The binder covered a patch of an EfeO-type cupredoxin-like domain from Candidatus Azambacteria, where neighbouring strands and their flanking loops present a mixture of lysines, aromatic rings and small nonpolar side chains. The binder was an antibody Fv, numbered here sequentially along each chain rather than by an antibody scheme.

Target: MHQVLIKNSVYAPPTIIVKSGDTIQWINQDKVSHTTTSVKGLFNSGTIQSGGKWVYKINLKKGVYQYYCAIHPNKMKGTLTVE

Starting Fv: VH: EVKLLESGGGLVQPGGSLKLSCAASGFTFSDHWMNWVRQAPGKGLEWIGEIGKPGSLINYTPSLKDKFIISRDNAKNTLYLQMIKVRSEDTALYYCVRETTGENYGFSWGQGTLVTVSA VL: QAVVTQESALTTSPGETVTLTCRSSTGAVTDSHLPNWVQEKPDHLFTGLIGGTSKRVPGVPARFSGSLIGDKAALTITGAQTEDEAIYFCALYYSFQYVFGGGTKLTVL

Predicted starting complex, target first:
Amino acid sequence: MHQVLIKNSVYAPPTIIVKSGDTIQWINQDKVSHTTTSVKGLFNSGTIQSGGKWVYKINLKKGVYQYYCAIHPNKMKGTLTVE
Amino acid sequence: EVKLLESGGGLVQPGGSLKLSCAASGFTFSDHWMNWVRQAPGKGLEWIGEIGKPGSLINYTPSLKDKFIISRDNAKNTLYLQMIKVRSEDTALYYCVRETTGENYGFSWGQGTLVTVSA
Amino acid sequence: QAVVTQESALTTSPGETVTLTCRSSTGAVTDSHLPNWVQEKPDHLFTGLIGGTSKRVPGVPARFSGSLIGDKAALTITGAQTEDEAIYFCALYYSFQYVFGGGTKLTVL
Repeated sequence: MHQVLIKNSVYAPPTIIVKSGDTIQWINQDKVSHTTTSVKGLFNSGTIQSGGKWVYKINLKKGVYQYYCAIHPNKMKGTLTVE
Repeated sequence: EVKLLESGGGLVQPGGSLKLSCAASGFTFSDHWMNWVRQAPGKGLEWIGEIGKPGSLINYTPSLKDKFIISRDNAKNTLYLQMIKVRSEDTALYYCVRETTGENYGFSWGQGTLVTVSA
Repeated sequence: QAVVTQESALTTSPGETVTLTCRSSTGAVTDSHLPNWVQEKPDHLFTGLIGGTSKRVPGVPARFSGSLIGDKAALTITGAQTEDEAIYFCALYYSFQYVFGGGTKLTVL
């Protein structure tokens, strides 16, 4: 289980390396809502409420995938590398 | 039929500004990522930036970030490019490019609008 | 920033199969780079051919196909025609931006 924290409108770590079949958990530690939304439509958490989390089992081919918060799109960006 | 019509090009002096428009029809504009691309005389293609669907994620080629502002008006099916403090190297044809993602990837191109920066 | 490299020029003949390649300075090209192929004809007429590595844009002739070959994206023209003489650009998506290659001038003699 990999973990990405969302705090102060930042994904931490902003870049993560995983293998297909691994599981990632995004945990929202802010008082506002966030999302984990891939560029070009490959995955989307929907709204992650304050104190909530989103768990995603990786079903992606090897590659480098960019994602962002659809609520704060220009401030909050991350990268998911699948090996 | 997908149609993209760029307008607003023309002659502009160095240091000036110009706002380009792209009128879109024949598809659901708000469902698509949109891009600006330019080609200077005798040169290849340079991607300027993109603007996403709802949520309006906007990304630029890093070296161009402070020179351009991309925006869209989904109610008017229109994409915009604001050019700031233009220089002679900004002389180019500017293209509006629709990007389809998901199962039917691909680019659809407009005809371009010419911007000429000359003293 | 990523550099995208294409052959500067290739020559083929009508009926022949030709393959154009698209290389990234960042490493192997994958589907996640969203390889796109675009044709430029005179005067500055751009037509999208392929997106997402291999997805043919509607209306593009079946002789155009896209793939990954080794570490590169590839555009293959099977049975080249004289009207295929054009400049072909690839674009790869990396770090929230597309980067175009320098283009390949294809001559069909």

All complexes were modelled, so structures and binding outcomes alike are predictions, not measurements.

At the start, target K40 formed salt bridges with heavy-chain E50 and E99 and lay against side chains from both antibody chains. The heavy-chain CDR-H2 loop reached target Y68, P73, N74 and K77, while the light chain covered V39, K61 and the strand from G63 to Q66. Each round changed the best design so far, called the template, and was compared with it.

Round 1 examined heavy-chain G52→N, and the predicted result was a gain in binding over the template. The glycine in CDR-H2 had made no steady contact, whereas asparagine just reached target Y68. A small polar amide may suit the edge of a tyrosine, though so light a touch explained little. This variant became the template.

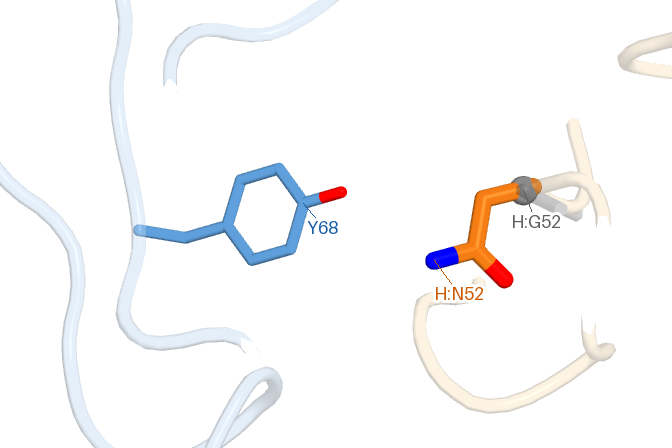
Heavy-chain G52→N near target Y68, with the old side chain gray, the new one orange and target residues blue, as in all the close-ups. Throughout, dashed lines are the polar contacts of just the one model drawn; the text goes by what most predictions agree on, which may be fewer bonds.

In round 2, heavy-chain S56→N/L57→F with light-chain S32→G was judged worse in predicted binding, and the template stayed. N56 gained a hydrogen bond to the backbone of target A70, and F57 extended leucine's packing on Y68 and P73 to K77. Heavy-chain T101 also bonded to the target's K40 backbone. However, glycine in CDR-L1 gave up serine's packing on target G63 and Y65 and its bond to the V64 backbone, and heavy-chain N59 lost its bond to K77. These losses may have outweighed the gains.

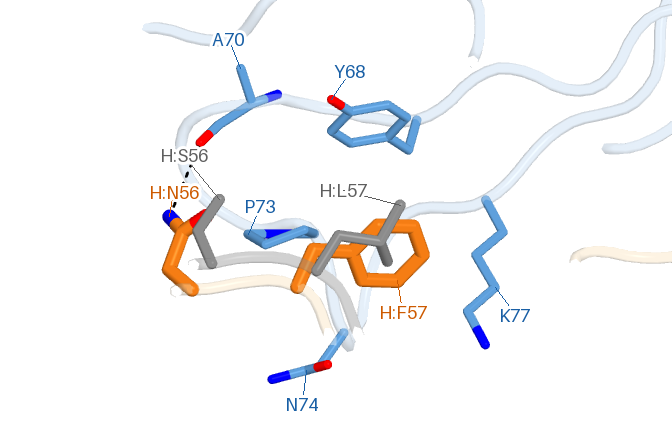
Heavy-chain S56→N/L57→F with target Y68, A70, P73, N74 and K77.

Heavy-chain L57→R/N59→H/Y105→F, in round 3, left the predicted hold far looser. L57 had packed on target Y68 and P73, N59 had bonded to K77, and Y105 in CDR-H3 had grazed K40 and L42. The variant could not be placed reliably, so its contacts were unknown. A positive arginine near the target's K77 was one plausible liability.

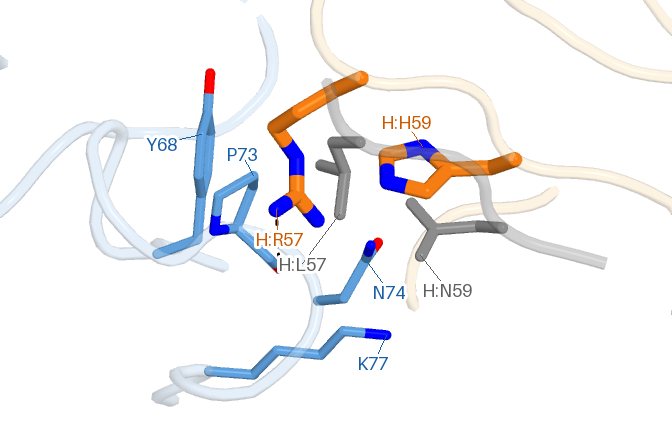
Heavy-chain L57→R/N59→H with target Y68, P73, N74 and K77.

Round 4 tried light-chain S32→K alone, which greatly weakened predicted affinity. No dependable binding geometry emerged. Serine had fitted closely against the target strand at G63, V64 and Y65, where a long lysine probably lacked room and would have brought positive charge near K61 and K62.

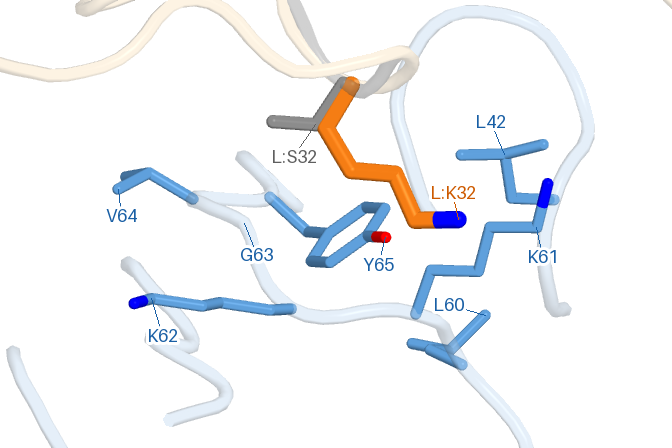
Light-chain S32→K, laid onto the earlier design's pose, with target K61, K62, G63, V64 and Y65.

After light-chain F96→Q in round 5, the binder was predicted to hold on far more loosely than the template. This CDR-L3 ring had lain across target V39, Q66, Y67 and K77, and the variant's placement was uncertain. A flexible, polar glutamine presumably could not replace a broad, flat surface that covered both nonpolar groups and the carbon stems of polar side chains.

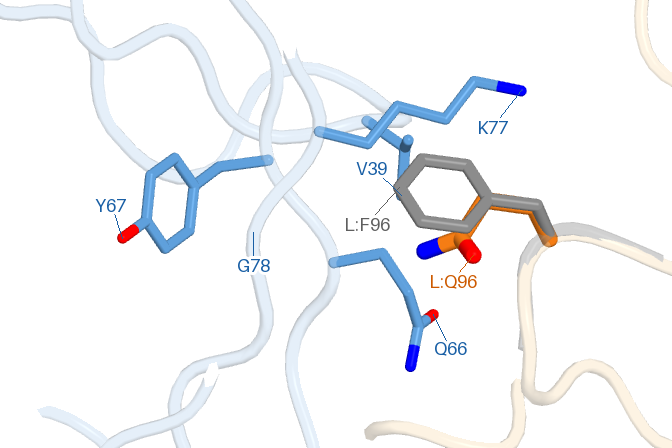
Light-chain F96→Q, laid onto the earlier design's pose, with target V39, Q66, Y67 and K77.

Once heavy-chain S56→L/L57→V/I58→S was introduced in round 6, the modelled interaction weakened sharply, leaving no trustworthy arrangement to inspect. S56 and I58 had only skimmed the target loop around N74, while L57 had packed on Y68 and P73. Shorter valine may have fallen short of those rings, but three adjacent substitutions could also have reshaped CDR-H2.

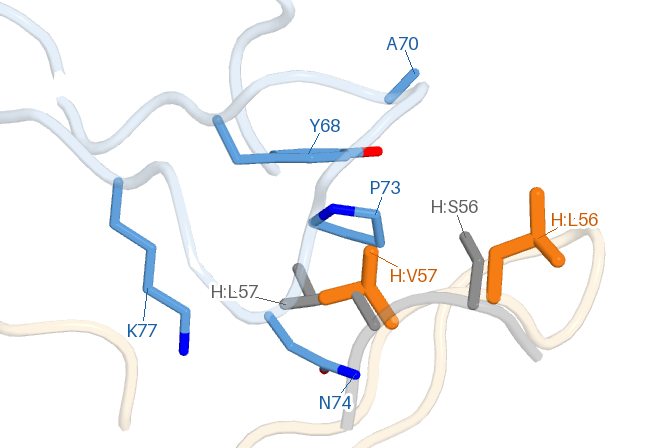
Heavy-chain S56→L/L57→V with target Y68, A70, P73, N74 and K77.

Round 7 examined heavy-chain E99→T, and the result was a large predicted loss. The CDR-H3 glutamate had both packed against target K40 and paired with its charge. Threonine, shorter and neutral, made no steady contact, and heavy-chain W33 lost its packing on K40 too. A lysine enclosed in an interface generally needs compensation for the water it sheds, which E99 had probably supplied.

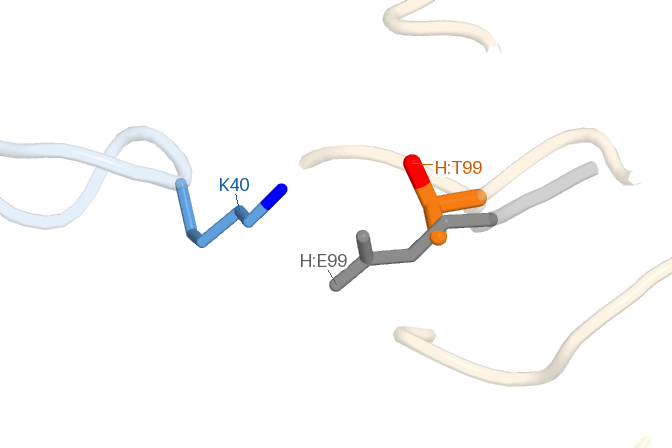
Heavy-chain E99→T beside target K40.

In round 8, heavy-chain S56→N/L57→F with light-chain L34→F was judged better in predicted binding and became the template. N56 bonded to the target's A70 backbone and packed on P73, while F57 covered Y68, P73 and K77. In CDR-L1, the larger F34 kept leucine's contact with target K40 and added L42.

The surroundings of K40 also shifted. It lost its salt bridge to heavy-chain E50 and its packing with W33 and E99, but kept the E99 salt bridge and gained hydrogen bonds from light-chain Y98 and, through its backbone, heavy-chain Y105. Light-chain Y93 additionally reached target Q66. The same heavy-chain pair had appeared in round 2, so the different outcome pointed to the light chain: keeping S32, adding F34, or both.

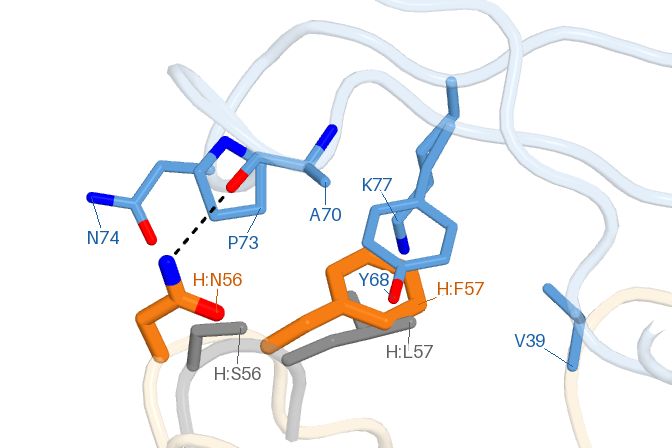
Heavy-chain S56→N/L57→F with target V39, Y68, A70, P73 and K77.

Heavy-chain F57→W/Y105→F with light-chain Y98→I, in round 9, left the predicted hold much looser, and the model found no convincing fit. Replacing both tyrosines removed the hydroxyl groups from two residues that had hydrogen-bonded to target K40. Tryptophan might also have been too bulky for the site on Y68, P73 and K77, but the effects could not be separated.

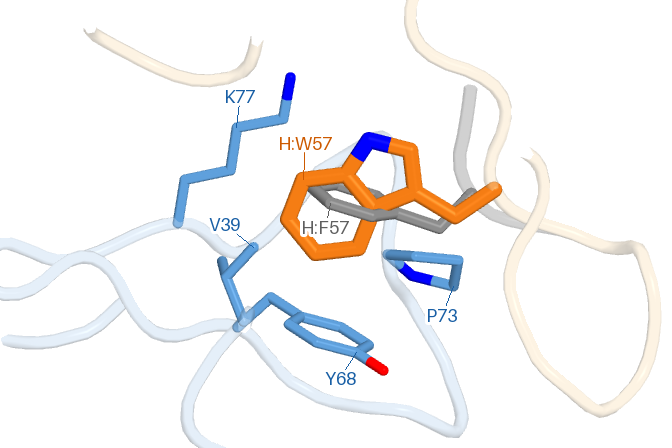
Heavy-chain F57→W with target V39, Y68, P73 and K77.

Round 10 combined heavy-chain F57→L with light-chain Y93→M/F96→N, which severely weakened predicted affinity. Three aromatic rings went at once, and the complex could not be modelled with confidence. Leucine had served at position 57 earlier, so suspicion fell more on CDR-L3, where Y93 had packed on target V39, K40 and Q66, and F96 on V39, Q66 and K77.

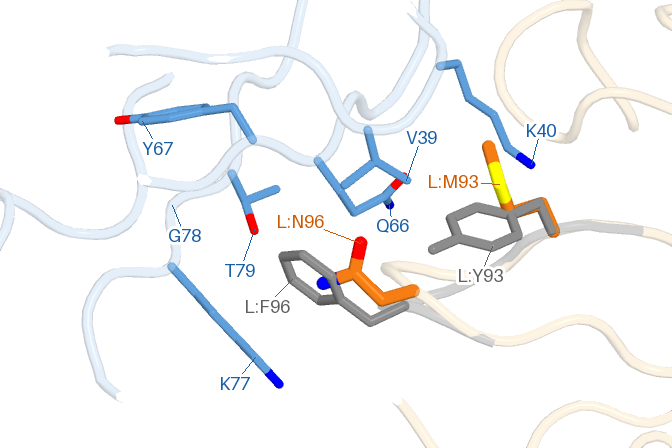
Light-chain Y93→M/F96→N, laid onto the earlier design's pose, with target V39, K40, Q66 and K77.

After light-chain F96→V in round 11, the binder was expected to grip far less tightly than the template, and its position on the target was unresolved. Valine kept the nonpolar character but was probably too short to span target V39, Q66 and K77. Together with the glutamine result, this suggested that the ring's size and shape mattered, beyond hydrophobicity alone.

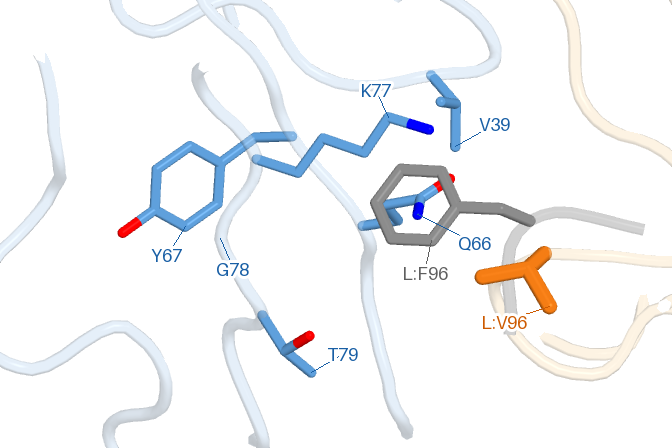
Light-chain F96→V with target V39, Q66, Y67 and K77.

Once heavy-chain G102→L and light-chain D31→L/F96→I were introduced in round 12, the computed interaction weakened greatly. No reliable complex resulted. The substitutions added bulk where glycine had brushed target K40, removed the acid that paired with K61, and again took away the CDR-L3 ring. The last change might have sufficed, so the round said little about the other two.

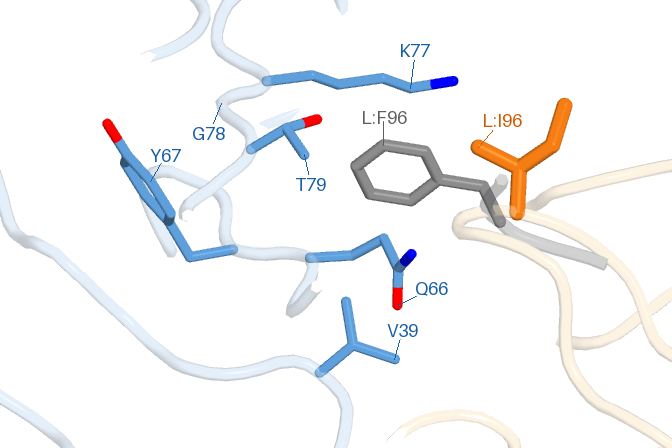
Light-chain F96→I, laid onto the earlier design's pose, with target V39, Q66, Y67 and K77.

Round 13 examined heavy-chain W33→N/N56→T/F57→I and predicted a large loss relative to the template. W33 in CDR-H1 had packed on target V39 and Y68, N56 had bonded to the A70 backbone, and F57 had covered Y68, P73 and K77. The variant's contacts could not be established, but smaller side chains plausibly left this whole area poorly filled.

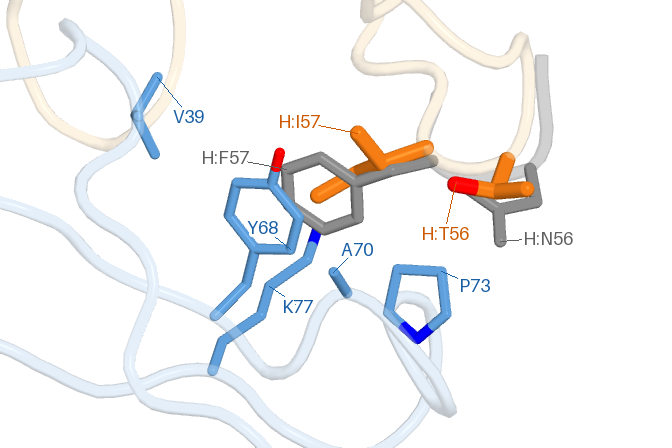
Heavy-chain N56→T/F57→I with target V39, Y68, A70, P73 and K77.

In round 14, light-chain Y93→S/F96→I/Y98→L was judged far worse in predicted binding and settled into no credible position. CDR-L3 gave up the two rings that had packed on target V39 and Q66, along with the tyrosine that had bonded to K40. Serine and branched aliphatic residues presumably could not reproduce that combination of flat surface and polar tip.

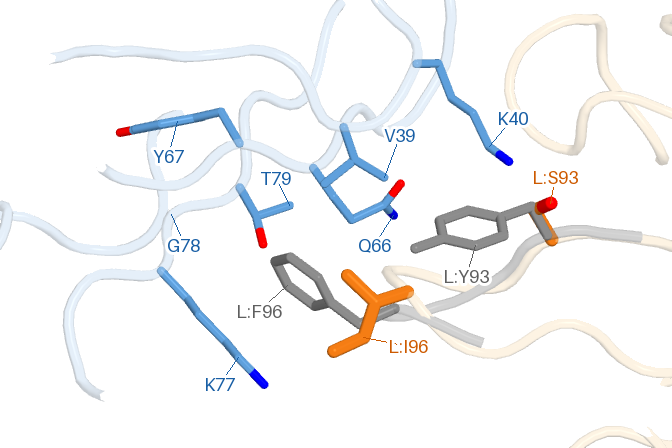
Light-chain Y93→S/F96→I, laid onto the earlier design's pose, with target V39, K40, Q66 and K77.

Heavy-chain T101→I/Y105→G with light-chain S95→D, in round 15, left the predicted hold tighter and gave the next template. I101 packed on target K40 as threonine had, G105 gave up tyrosine's bond to the K40 backbone, and D95 merely grazed Q66, like serine before it. The contacts did not explain the gain. Isoleucine may have suited the lysine's carbon stem, and aspartate the lysine-rich surface, but neither was tested alone. The Y105 bond was evidently dispensable in this combination.

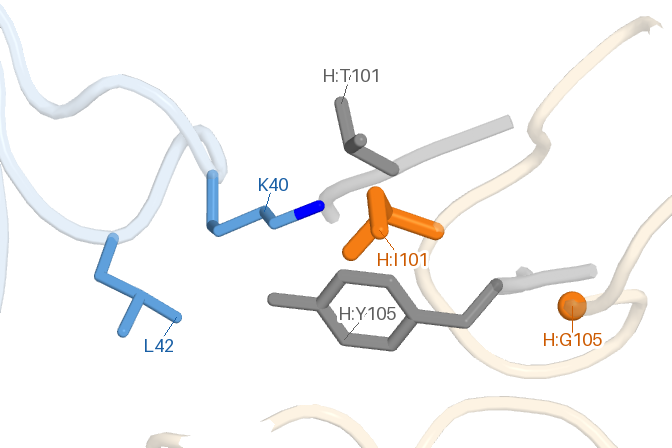
Heavy-chain T101→I/Y105→G with target K40 and L42.

Round 16 tried heavy-chain N52→F, which markedly weakened predicted affinity. In this template N52 hydrogen-bonded to target Y68, whereas phenylalanine, unable to do so, hardly met it. Packing was also lost between heavy-chain N56 and target P73, light-chain F34 and L42, and light-chain Y93 and Q66. The ring may have nudged the whole Fv out of place.

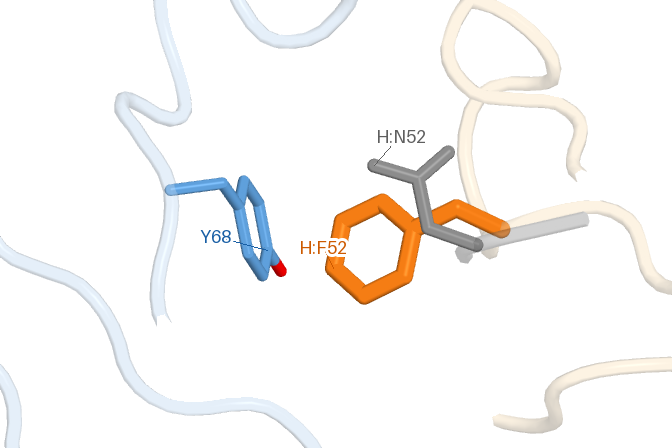
Heavy-chain N52→F beside target Y68.

After heavy-chain F57→P in round 17, the binder was predicted to hold on much more loosely. Proline still packed on target Y68 and P73 but no longer on K77. Heavy-chain N56 lost its bond to the A70 backbone and W33 its packing on V39 and Y68, perhaps because proline's constrained backbone distorted CDR-H2. Heavy-chain E50 regained its salt bridge to target K40, and E99 its packing there, without rescuing the variant.

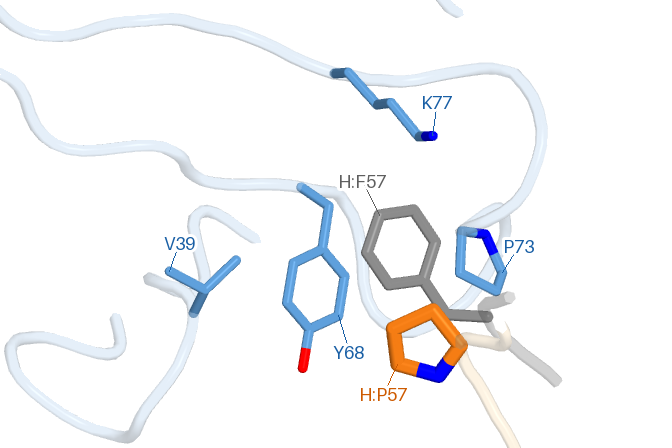
Heavy-chain F57→P with target V39, Y68, P73 and K77.

Once heavy-chain N52→Y and light-chain Y94→E/Y98→N were introduced in round 18, the modelled interaction weakened steeply. Y52 packed on target Y68 instead of bonding to it, N98 scarcely reached K40 where tyrosine had made a hydrogen bond, and position 94 stayed marginal at Q66. Heavy-chain E99 regained packing on K40, but W33 lost Y68, and N56 lost both A70 and P73. As in round 16, a ring at position 52 may have disturbed its neighbours, though the light-chain substitutions could have contributed.

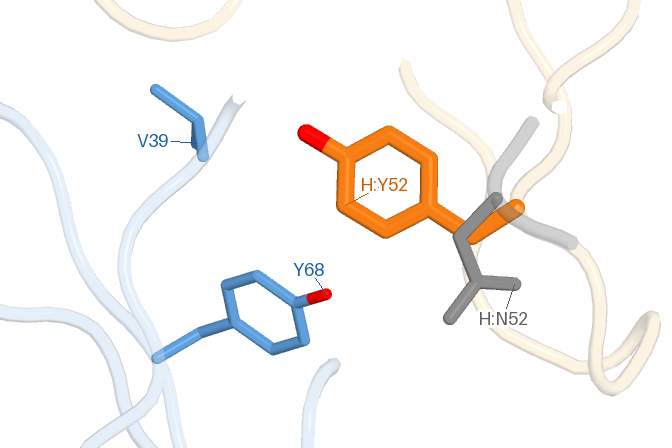
Heavy-chain N52→Y with target V39 and Y68.

The best design overall was that of round 15, carrying heavy-chain G52→N/S56→N/L57→F/T101→I/Y105→G and light-chain L34→F/S95→D. It was predicted to bind far better than the starting Fv, with a confidently modelled interface.

Final Fv: VH: EVKLLESGGGLVQPGGSLKLSCAASGFTFSDHWMNWVRQAPGKGLEWIGEINKPGNFINYTPSLKDKFIISRDNAKNTLYLQMIKVRSEDTALYYCVRETIGENGGFSWGQGTLVTVSA VL: QAVVTQESALTTSPGETVTLTCRSSTGAVTDSHFPNWVQEKPDHLFTGLIGGTSKRVPGVPARFSGSLIGDKAALTITGAQTEDEAIYFCALYYDFQYVFGGGTKLTVL

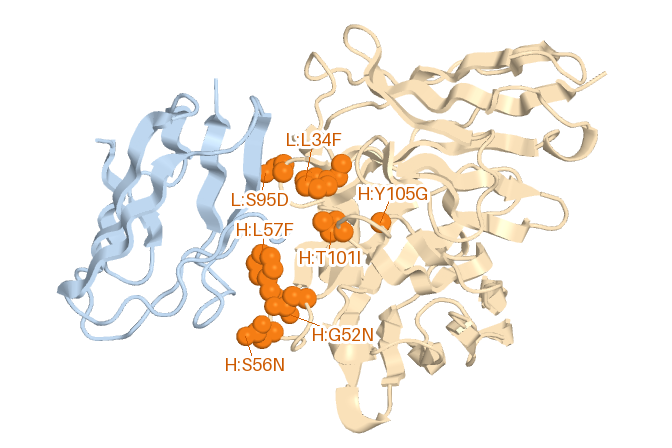
The whole final complex, with the target pale blue, the binder pale orange and side chains that differ from the start as orange spheres.

Taken together, the predictions favored enclosing target K40 with an acid at heavy-chain 99, a hydrogen-bonding tyrosine at light-chain 98, and packing from heavy-chain I101 and light-chain F34 and Y93. Across target V39, Q66 and K77, they favored the phenylalanine at light-chain 96, where every replacement tried came with a large predicted loss.

Around target Y68, A70 and P73, they favored compact hydrogen-bonding asparagines at heavy-chain 52 and 56 beside the rings of W33 and F57, with N59 bonding to K77. Along the strand from G63 to Y65, they favored a small serine at light-chain 32, with D31 pairing with target K61. Support was firmest at heavy-chain 52, 57 and 99 and light-chain 32 and 96, each of which was changed alone. The predictions argued against bulky rings at heavy-chain 52, proline at 57, losing the glutamate at 99, lysine at light-chain 32, and smaller or polar substitutes for the ring at light-chain 96.